# Side-chain substitutions in a minibinder against a bacterial N-acetyltransferase domain protein

A protein surface that mixes hydrocarbon with charge asks two things of a partner: to cover its nonpolar groups, and to compensate any polar groups that lose their water. The site on this bacterial N-acetyltransferase domain-containing protein posed that problem, with leucines and prolines lying among charged side chains and loop backbone.

Target sequence: MESLLTDRLLLLPLTLRDAQQIQQKFPIWDVVKYLDASAVPWPYPAEGGLTFVRDIALPKMQCGSGFFWSIRPKVAPDTLIGVINLVCDTEDHRGFWLSPEWQGQGLISEASTAVTHFWFTQLNRPYLRVTKAAPNQASAAISRKNGMRLVGREERDYVGGHFPTEIWEIRREEWLKNNR

The starting binder had 94 residues and faced the site with its second and third helices.

Starting sequence: DKKKKYKLIKKEKLNEMLEMLQIAAKEFTKELNKALEDEEETEEHKKTYDALFDGSMVAAYILLQLMDRTDSKKDRKRIKKVLNKFAAIFKRIP

Folding the sequences together gives this model.
């Protein structure tokens, strides 16, 4: 699993040393409220960052069923500002979070483009499917910028409540025609 | 433009810096392998891991600055290859 570079970001594979910054930065209501309740314990445990990296991210990267990157600004690469991941063994393939002070600058869209390119060109997957809470308008903007189509709706429990959920998809051939 | 003037590095200097950083990655990997041979983690091992992590992060920062000073797709790929060597070191540090 390799690092990814964008105009403003370094995406590094997660390591155990990232657990401390995840513990410090992830358990913020505005970060977690639209994340799947089954995936994110709330209140967040004192060792939640360590448990996530050691017991979820690293094992999935070891067996090739998941790929997890720390998001780091190029101007301060020792600072973790979020995490972005690809998971192959479910139908919810891409997830992310970003610290609030770094939001609203197009950084998640930038990171999403990079990992989606990896999904289609390195992992050769046939399609990318993501879910999002309907109130999460920022996530919808990312899906539209990626050229994804709304293909379904369901209800799901999030840390912040029970919300209508949108299912978005893009196929490999669609991505390759529009992106290189 | 003034930004472009400050950003671009000469090819010979880039080659020199990448060579030095490749040597550093090789030496960091050697030190990491040596430290990992022991099953018990001592205070000296923790200091070694911290130094390797910090040094690899400094190297990553330098490589990112080189990326901003390079406009060749071929040379940016060379910089990324060296960065990935340090990323592999990060992955192995306990």
């Amino acid at each position: 699993m390799e690092s990814l570079l964008t105009d403003r970001l370094l995406l590094l594979p997660l390591t155990l040393r990232d657990a401390q910054q995840i513990q410090q930065k992830f358990p913020i209501w505005d970060v977690v409220k639209y994340l799947d309740a089954s995936a994110v314990p709330w209140p967040y445990p004192a060792e939640g960052g360590l448990t996530f990296v050691r017991d979820i991210a690293l094992p999935k990267m070891q067996c090739g069923s998941g790929f997890f990157w720390s998001i780091r600004p190029k101007v301060a690469p020792d600072t973790l500002i979020g995490v972005i991941n690809l998971v192959c063994d479910t139908e919810d393939h891409r997830g992310f979070w970003l610290s609030p002070e770094w939001q609203g600058q197009g950084l998640i869209s930038e990171a999403s483009t990079a990992v989606t390119h990896f999904w289609f060109t390195q992992l050769n997957r046939p399609y990318l499917r993501v879910t999002k809470a309907a109130p999460n308008q920022a996530s919808a903007a990312i899906s539209r910028k990626n050229g994804m189509r709304l293909v379904g709706r369901e209800e799901r429990d999030y840390v912040g409540g029970h919300f209508p959920t949108e299912i978005w998809e893009i196929r490999r051939e669609e991505w390759l025609k529009n992106n290189r | 433009d003034k930004k472009k003037k400050y950003k671009l590095i000469k090819k010979e200097k880039l080659n020199e810096m990448l060579e030095m950083l490749q040597i550093a990655a090789k030496e960091f990997t050697k030190e990491l392998n040596k430290a990992l041979e022991d099953e018990e983690e001592t205070e000296e091992h923790k200091k070694t891991y911290d130094a390797l992590f910090d040094g690899s992060m400094v190297a990553a920062y330098i490589l990112l600055q080189l990326m901003d000073r390079t406009d060749s797709k071929k040379d940016r790929k060379r910089i990324k290859k060296v960065l990935n060597k340090f990323a592999a070191i990060f992955k192995r540090i306990p």

All structures and outcomes described here were computed by a predictive model rather than measured, and real binding may differ.

## L64Q

Binder L64, in helix 2, lay against target L10, K74 and P77 and was replaced by glutamine. In the L64Q variant, predicted binding was far weaker than in the starting design. The binder could no longer be placed reliably on the target, possibly because a polar amide was costly to bury among these hydrocarbon groups.

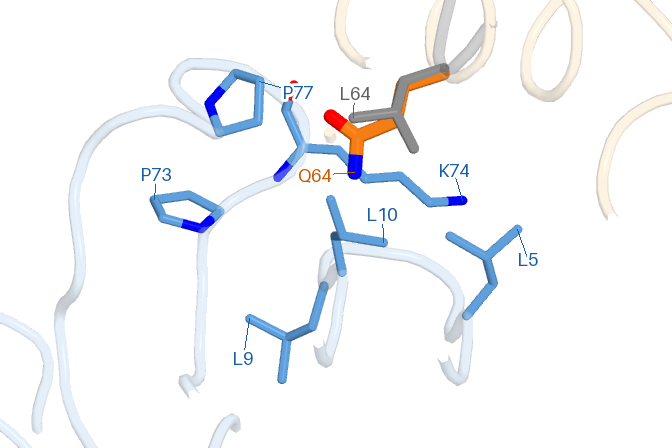
L64Q, laid onto the earlier pose near target L10, K74 and P77, with the old side chain gray, the new one orange and target residues blue. Only one of the repeated predictions is pictured each time, with dashes for its possible hydrogen bonds; only those that persist from model to model count as bonds in the text.

## R76D

R76D reversed the charge of a helix 3 residue that had no lasting contact with the target. Carrying R76D, the binder was predicted to bind much like the starting design. The aspartate also found no partner, which probably explained the indifference to charge, and arginine was kept.

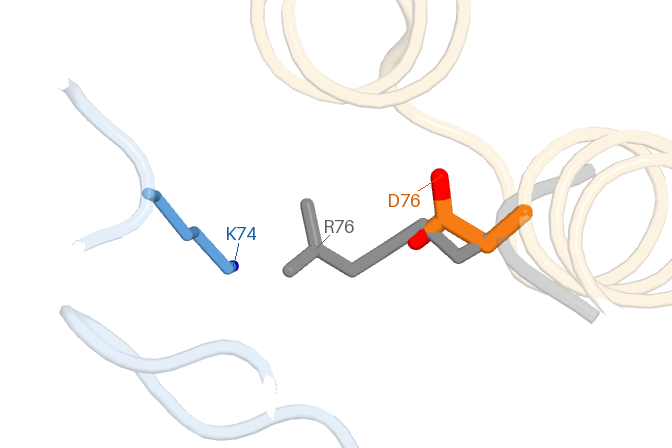
R76D, shown with target K74.

## L83M

Binder L83, which rested on target L5 from helix 3, became methionine. The L83M variant was expected to bind far less avidly than the starting design. No dependable binding arrangement emerged. Since both side chains are nonpolar and similar in size, the position may have depended on leucine's branched shape.

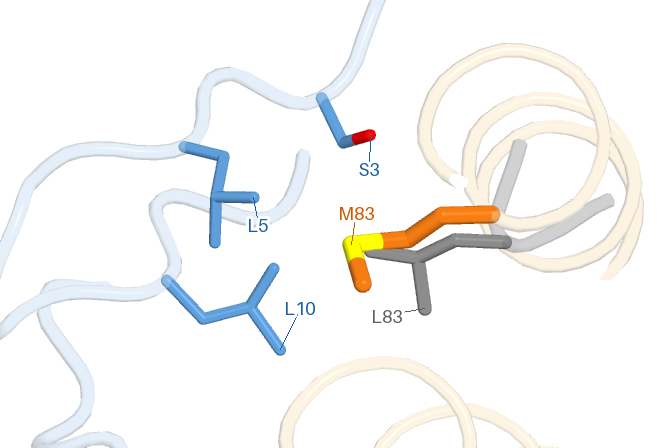
L83M beside target S3, L5 and L10.

## F90M

Further along helix 3, F90 contacted target L12 and was exchanged for methionine. Under F90M, the computed affinity rose sharply, and this became the best design so far. M90 still met L12, while binder N84 gained contact with target E2 and the backbone of binder P94 hydrogen-bonded to target R17. Binder K80 and I93 lost their respective contacts with target L5 and R17. A flexible chain may have let the helix settle better than a rigid ring did.

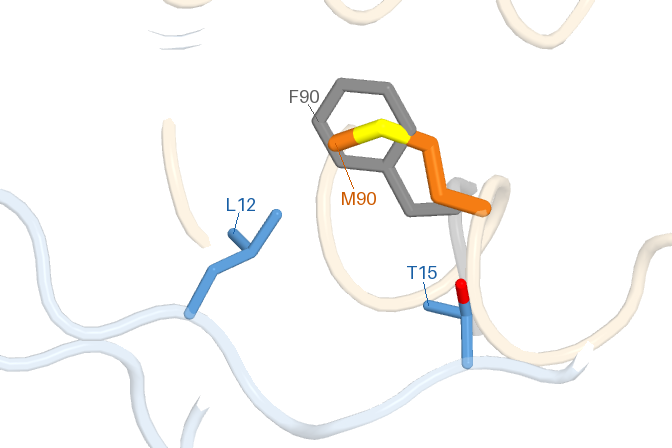
F90M beside target L12 and T15.

## Y49K

Y49, in binder helix 2, only grazed target R17 and was changed to lysine. With Y49K in place, the target was predicted to be engaged far worse than by the best design so far. The lysine likewise brushed R17, and binder M67 lost contact with target L5. Repulsion between positive charges was a plausible cause, although the ring may also have supported the binder's own fold.

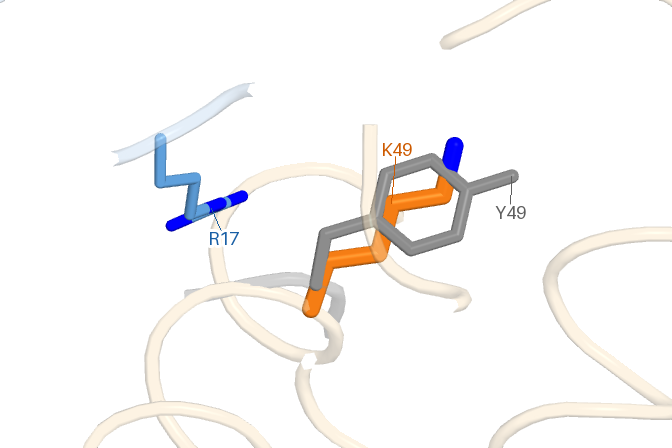
Y49K near target R17.

## K91Q

Glutamine replaced K91, a helix 3 residue in marginal contact with target L14 and T15. The K91Q variant was predicted to bind more strongly than the best design so far, and the substitution was carried forward with F90M. Q91 lay against target P13. The gain may have come from removing a positive charge that had no evident partner at the interface.

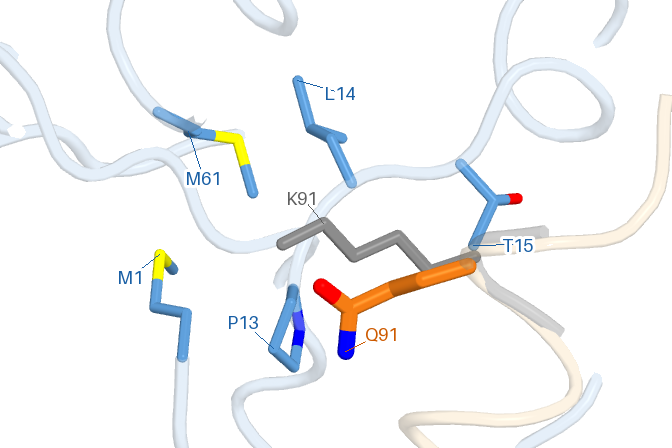
K91Q with target P13, L14 and T15.

## D1M

The binder's N-terminal D1, which made no persistent target contact, became methionine. In the D1M variant, the modelled association was about as strong as in the best design so far. The methionine reached target R8, P73 and L107, but tethering a mobile chain end may have cost as much as those contacts returned. It was not retained.

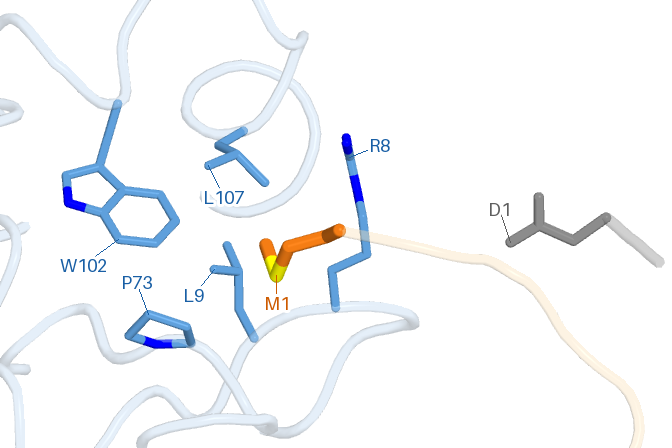
D1M near target R8, P73 and L107, with the old binder laid onto the new pose.

## N84T

Binder N84, in helix 3, touched target E2 and hydrogen-bonded to both the backbone and side chain of target S3. Carrying N84T, the binder was expected to bind worse than the best design so far. Threonine only skimmed S3 and made neither bond, suggesting that its short, branched side chain lacked the reach.

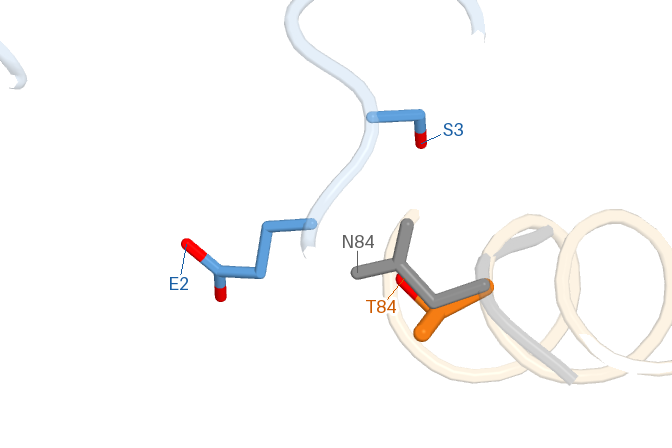
N84T beside target E2 and S3.

## L64A and M67W

Two helix 2 residues changed together: L64, which contacted target L10, K74 and P77, became alanine, and M67, by then scarcely touching target L5, became tryptophan. This variant was predicted to bind more avidly than the best design so far, and both substitutions were kept.

A64 held only K74, while W67 covered L5. Binder M57, Y61 and K80 gained contacts with target L12, V75 and E2, respectively. Shrinking one nonpolar side chain while enlarging another a turn away may have seated the helix better, but neither could be credited alone.

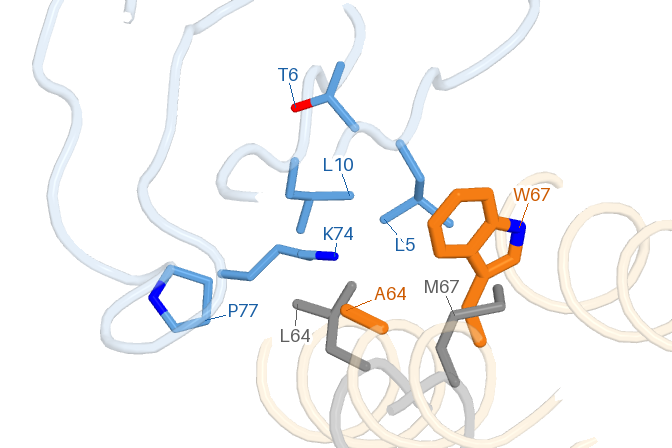
L64A and M67W among target L5, L10, K74 and P77.

## Y61L and A87N

Y61L altered a helix 2 residue lying on target V75 and P77, and A87N a helix 3 residue lying on target P13. Under this pair, the predicted affinity fell below that of the best design so far. L61 kept only P77. N87 retained P13 and hydrogen-bonded to target S3 and the backbone of target M1, while binder M57 and A64 lost contact with target P77 and K74, respectively. The new bonds apparently did not repay the lost packing or the cost of dehydrating an amide.

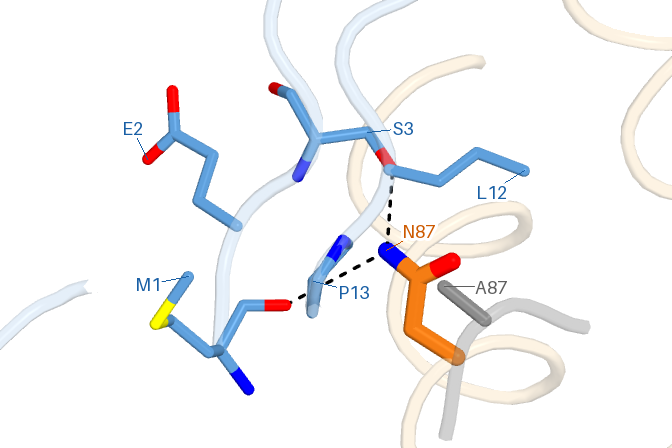
A87N with target M1, S3 and P13.

## D50T and K80L

Binder D50, in helix 2, formed a salt bridge with target R17. Binder K80, in helix 3, formed another with target E2, and also touched target L4 and hydrogen-bonded to the S3 backbone. With D50T and K80L in place, the target was modelled as engaged about as well as by the best design so far. T50 hydrogen-bonded to R17 and L80 met target L5, while binder W67 and M90 picked up target T6 and L12. Added packing may have offset the lost ion pairs. Neither substitution was adopted.

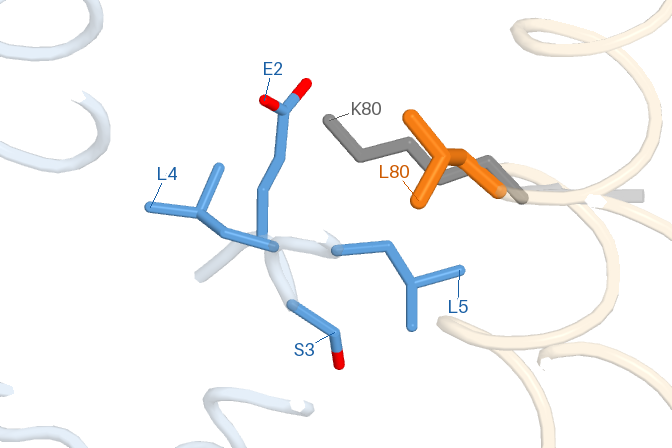
K80L beside target E2, S3, L4 and L5.

## N84D

Binder N84, still hydrogen-bonded to target S3, was changed to aspartate. The N84D variant was expected to bind about as strongly as the best design so far, which stayed unchanged. D84 preserved the bonds to S3 and touched target E2. Set beside threonine, this suggested that length and hydrogen-bond geometry mattered more here than charge.

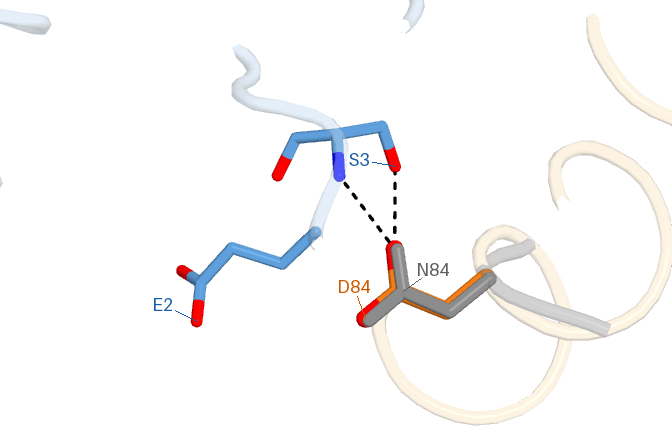
N84D beside target E2 and S3.

## Q91L

Binder Q91, which by then both contacted target P13 and hydrogen-bonded to the backbone of target L14, became leucine. In the Q91L variant, computed binding roughly matched the best design so far, and glutamine stayed. Leucine made only glancing contacts with target M1, L14, T15, L58 and M61. The hydrogen bond thus seemed dispensable, consistent with the earlier gain having come from removing lysine.

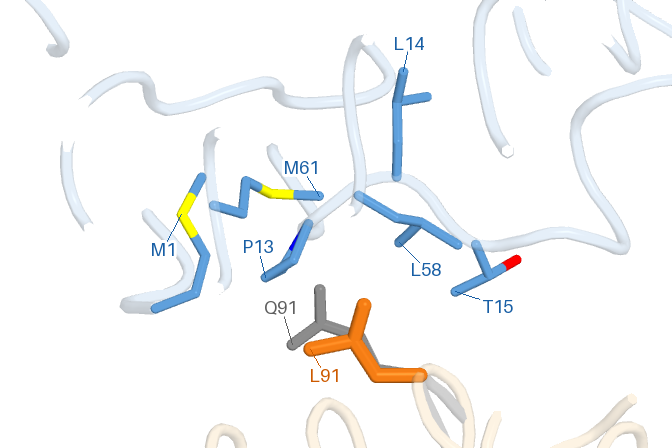
Q91L among target M1, P13, L14, T15, L58 and M61.

## Y61V and W67Y

In helix 2, valine replaced Y61, which lay over target V75 and P77, and tyrosine replaced W67, which lay over target L5. Carrying both, the binder was predicted to bind like the best design so far, and neither was kept. V61 still met P77 and Y67 still met L5. These contacts may have sufficed, although V75 and some packing elsewhere were lost.

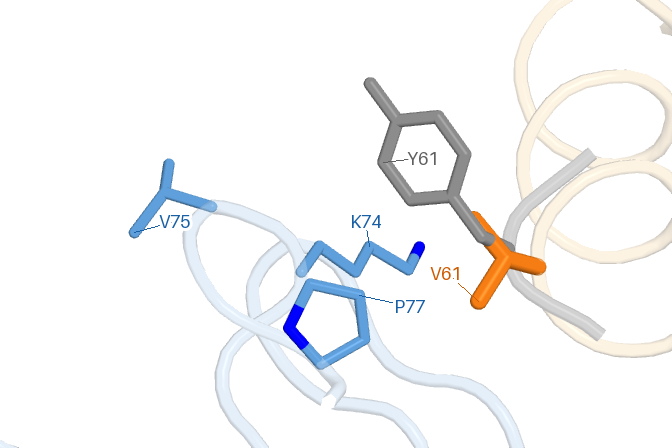
Y61V with target K74, V75 and P77.

## Y61E

The same binder tyrosine, over target V75 and P77, was replaced by glutamate alone. The Y61E variant was expected to bind about as well as the best design so far, and was not adopted. E61 kept P77, and binder D68 gained packing against target K74. The ring seemed unnecessary, and the nearby positive charge of K74 may have helped accommodate an acid.

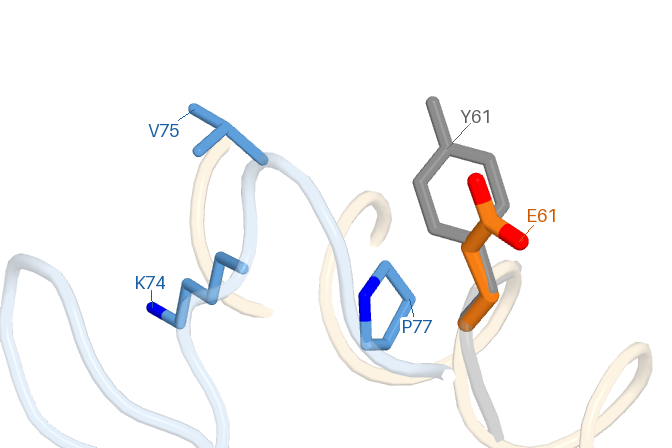
Y61E with target K74, V75 and P77.

## Q22N

Q22N shortened a side chain in binder helix 1 that had no stable target contact. Under Q22N, the predicted affinity stayed near that of the best design so far. Asparagine also made no steady contact, probably lying too far away to matter, and glutamine was kept.

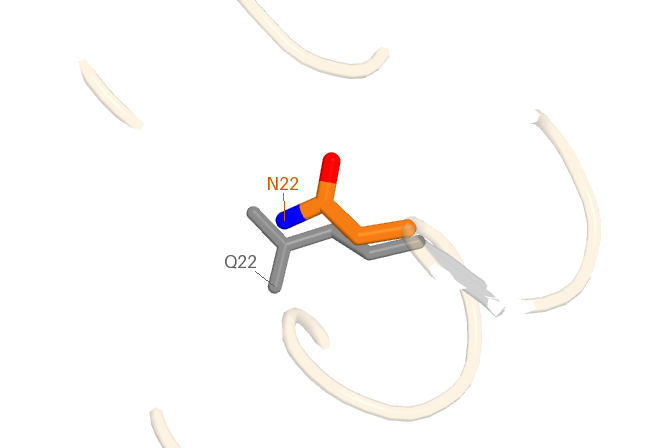
Q22N, with no target residue close enough to be drawn.

## What the target asked of a binder

The best design overall combined L64A, M67W, F90M and K91Q, and was predicted to bind far better than the starting design.

Final sequence: DKKKKYKLIKKEKLNEMLEMLQIAAKEFTKELNKALEDEEETEEHKKTYDALFDGSMVAAYILAQLWDRTDSKKDRKRIKKVLNKFAAIMQRIP

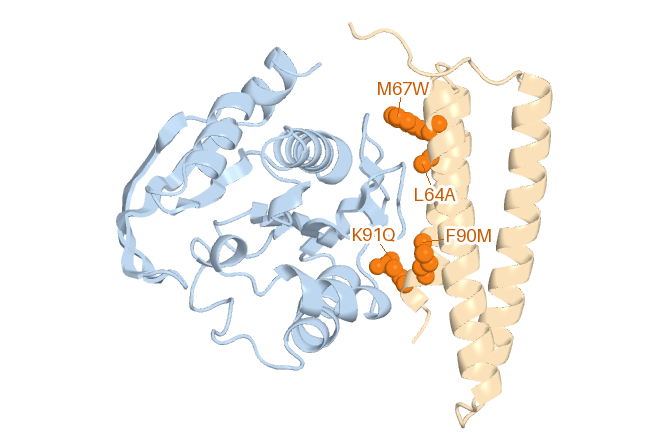
The final complex, with the target pale blue, the binder pale orange and side chains that differ from the start as orange spheres.

The predictions favored a nonpolar center fitted by shape: binder L83 against target L5 and L10, methionine rather than phenylalanine at 90, and a small residue at 64 paired with an aromatic at 67 over target L5. Binder F53, M57 and A87 extended the packing across target T15, R17, L12, P77 and P13.

Around that center, they favored asparagine or aspartate at binder position 84 to hydrogen-bond with target S3, tyrosine at 49, and an uncharged residue at 91. Binder D50, D68 and K80 formed salt bridges with target R17, K74 and E2, although D50 and K80 could be exchanged together for threonine and leucine. Position 61 tolerated quite different side chains.

The predictions weighed most heavily against glutamine at 64, methionine at 83 and lysine at 49, and also against threonine at 84 and the pairing of Y61L with A87N. Extra contacts or hydrogen bonds did not by themselves ensure better predicted binding.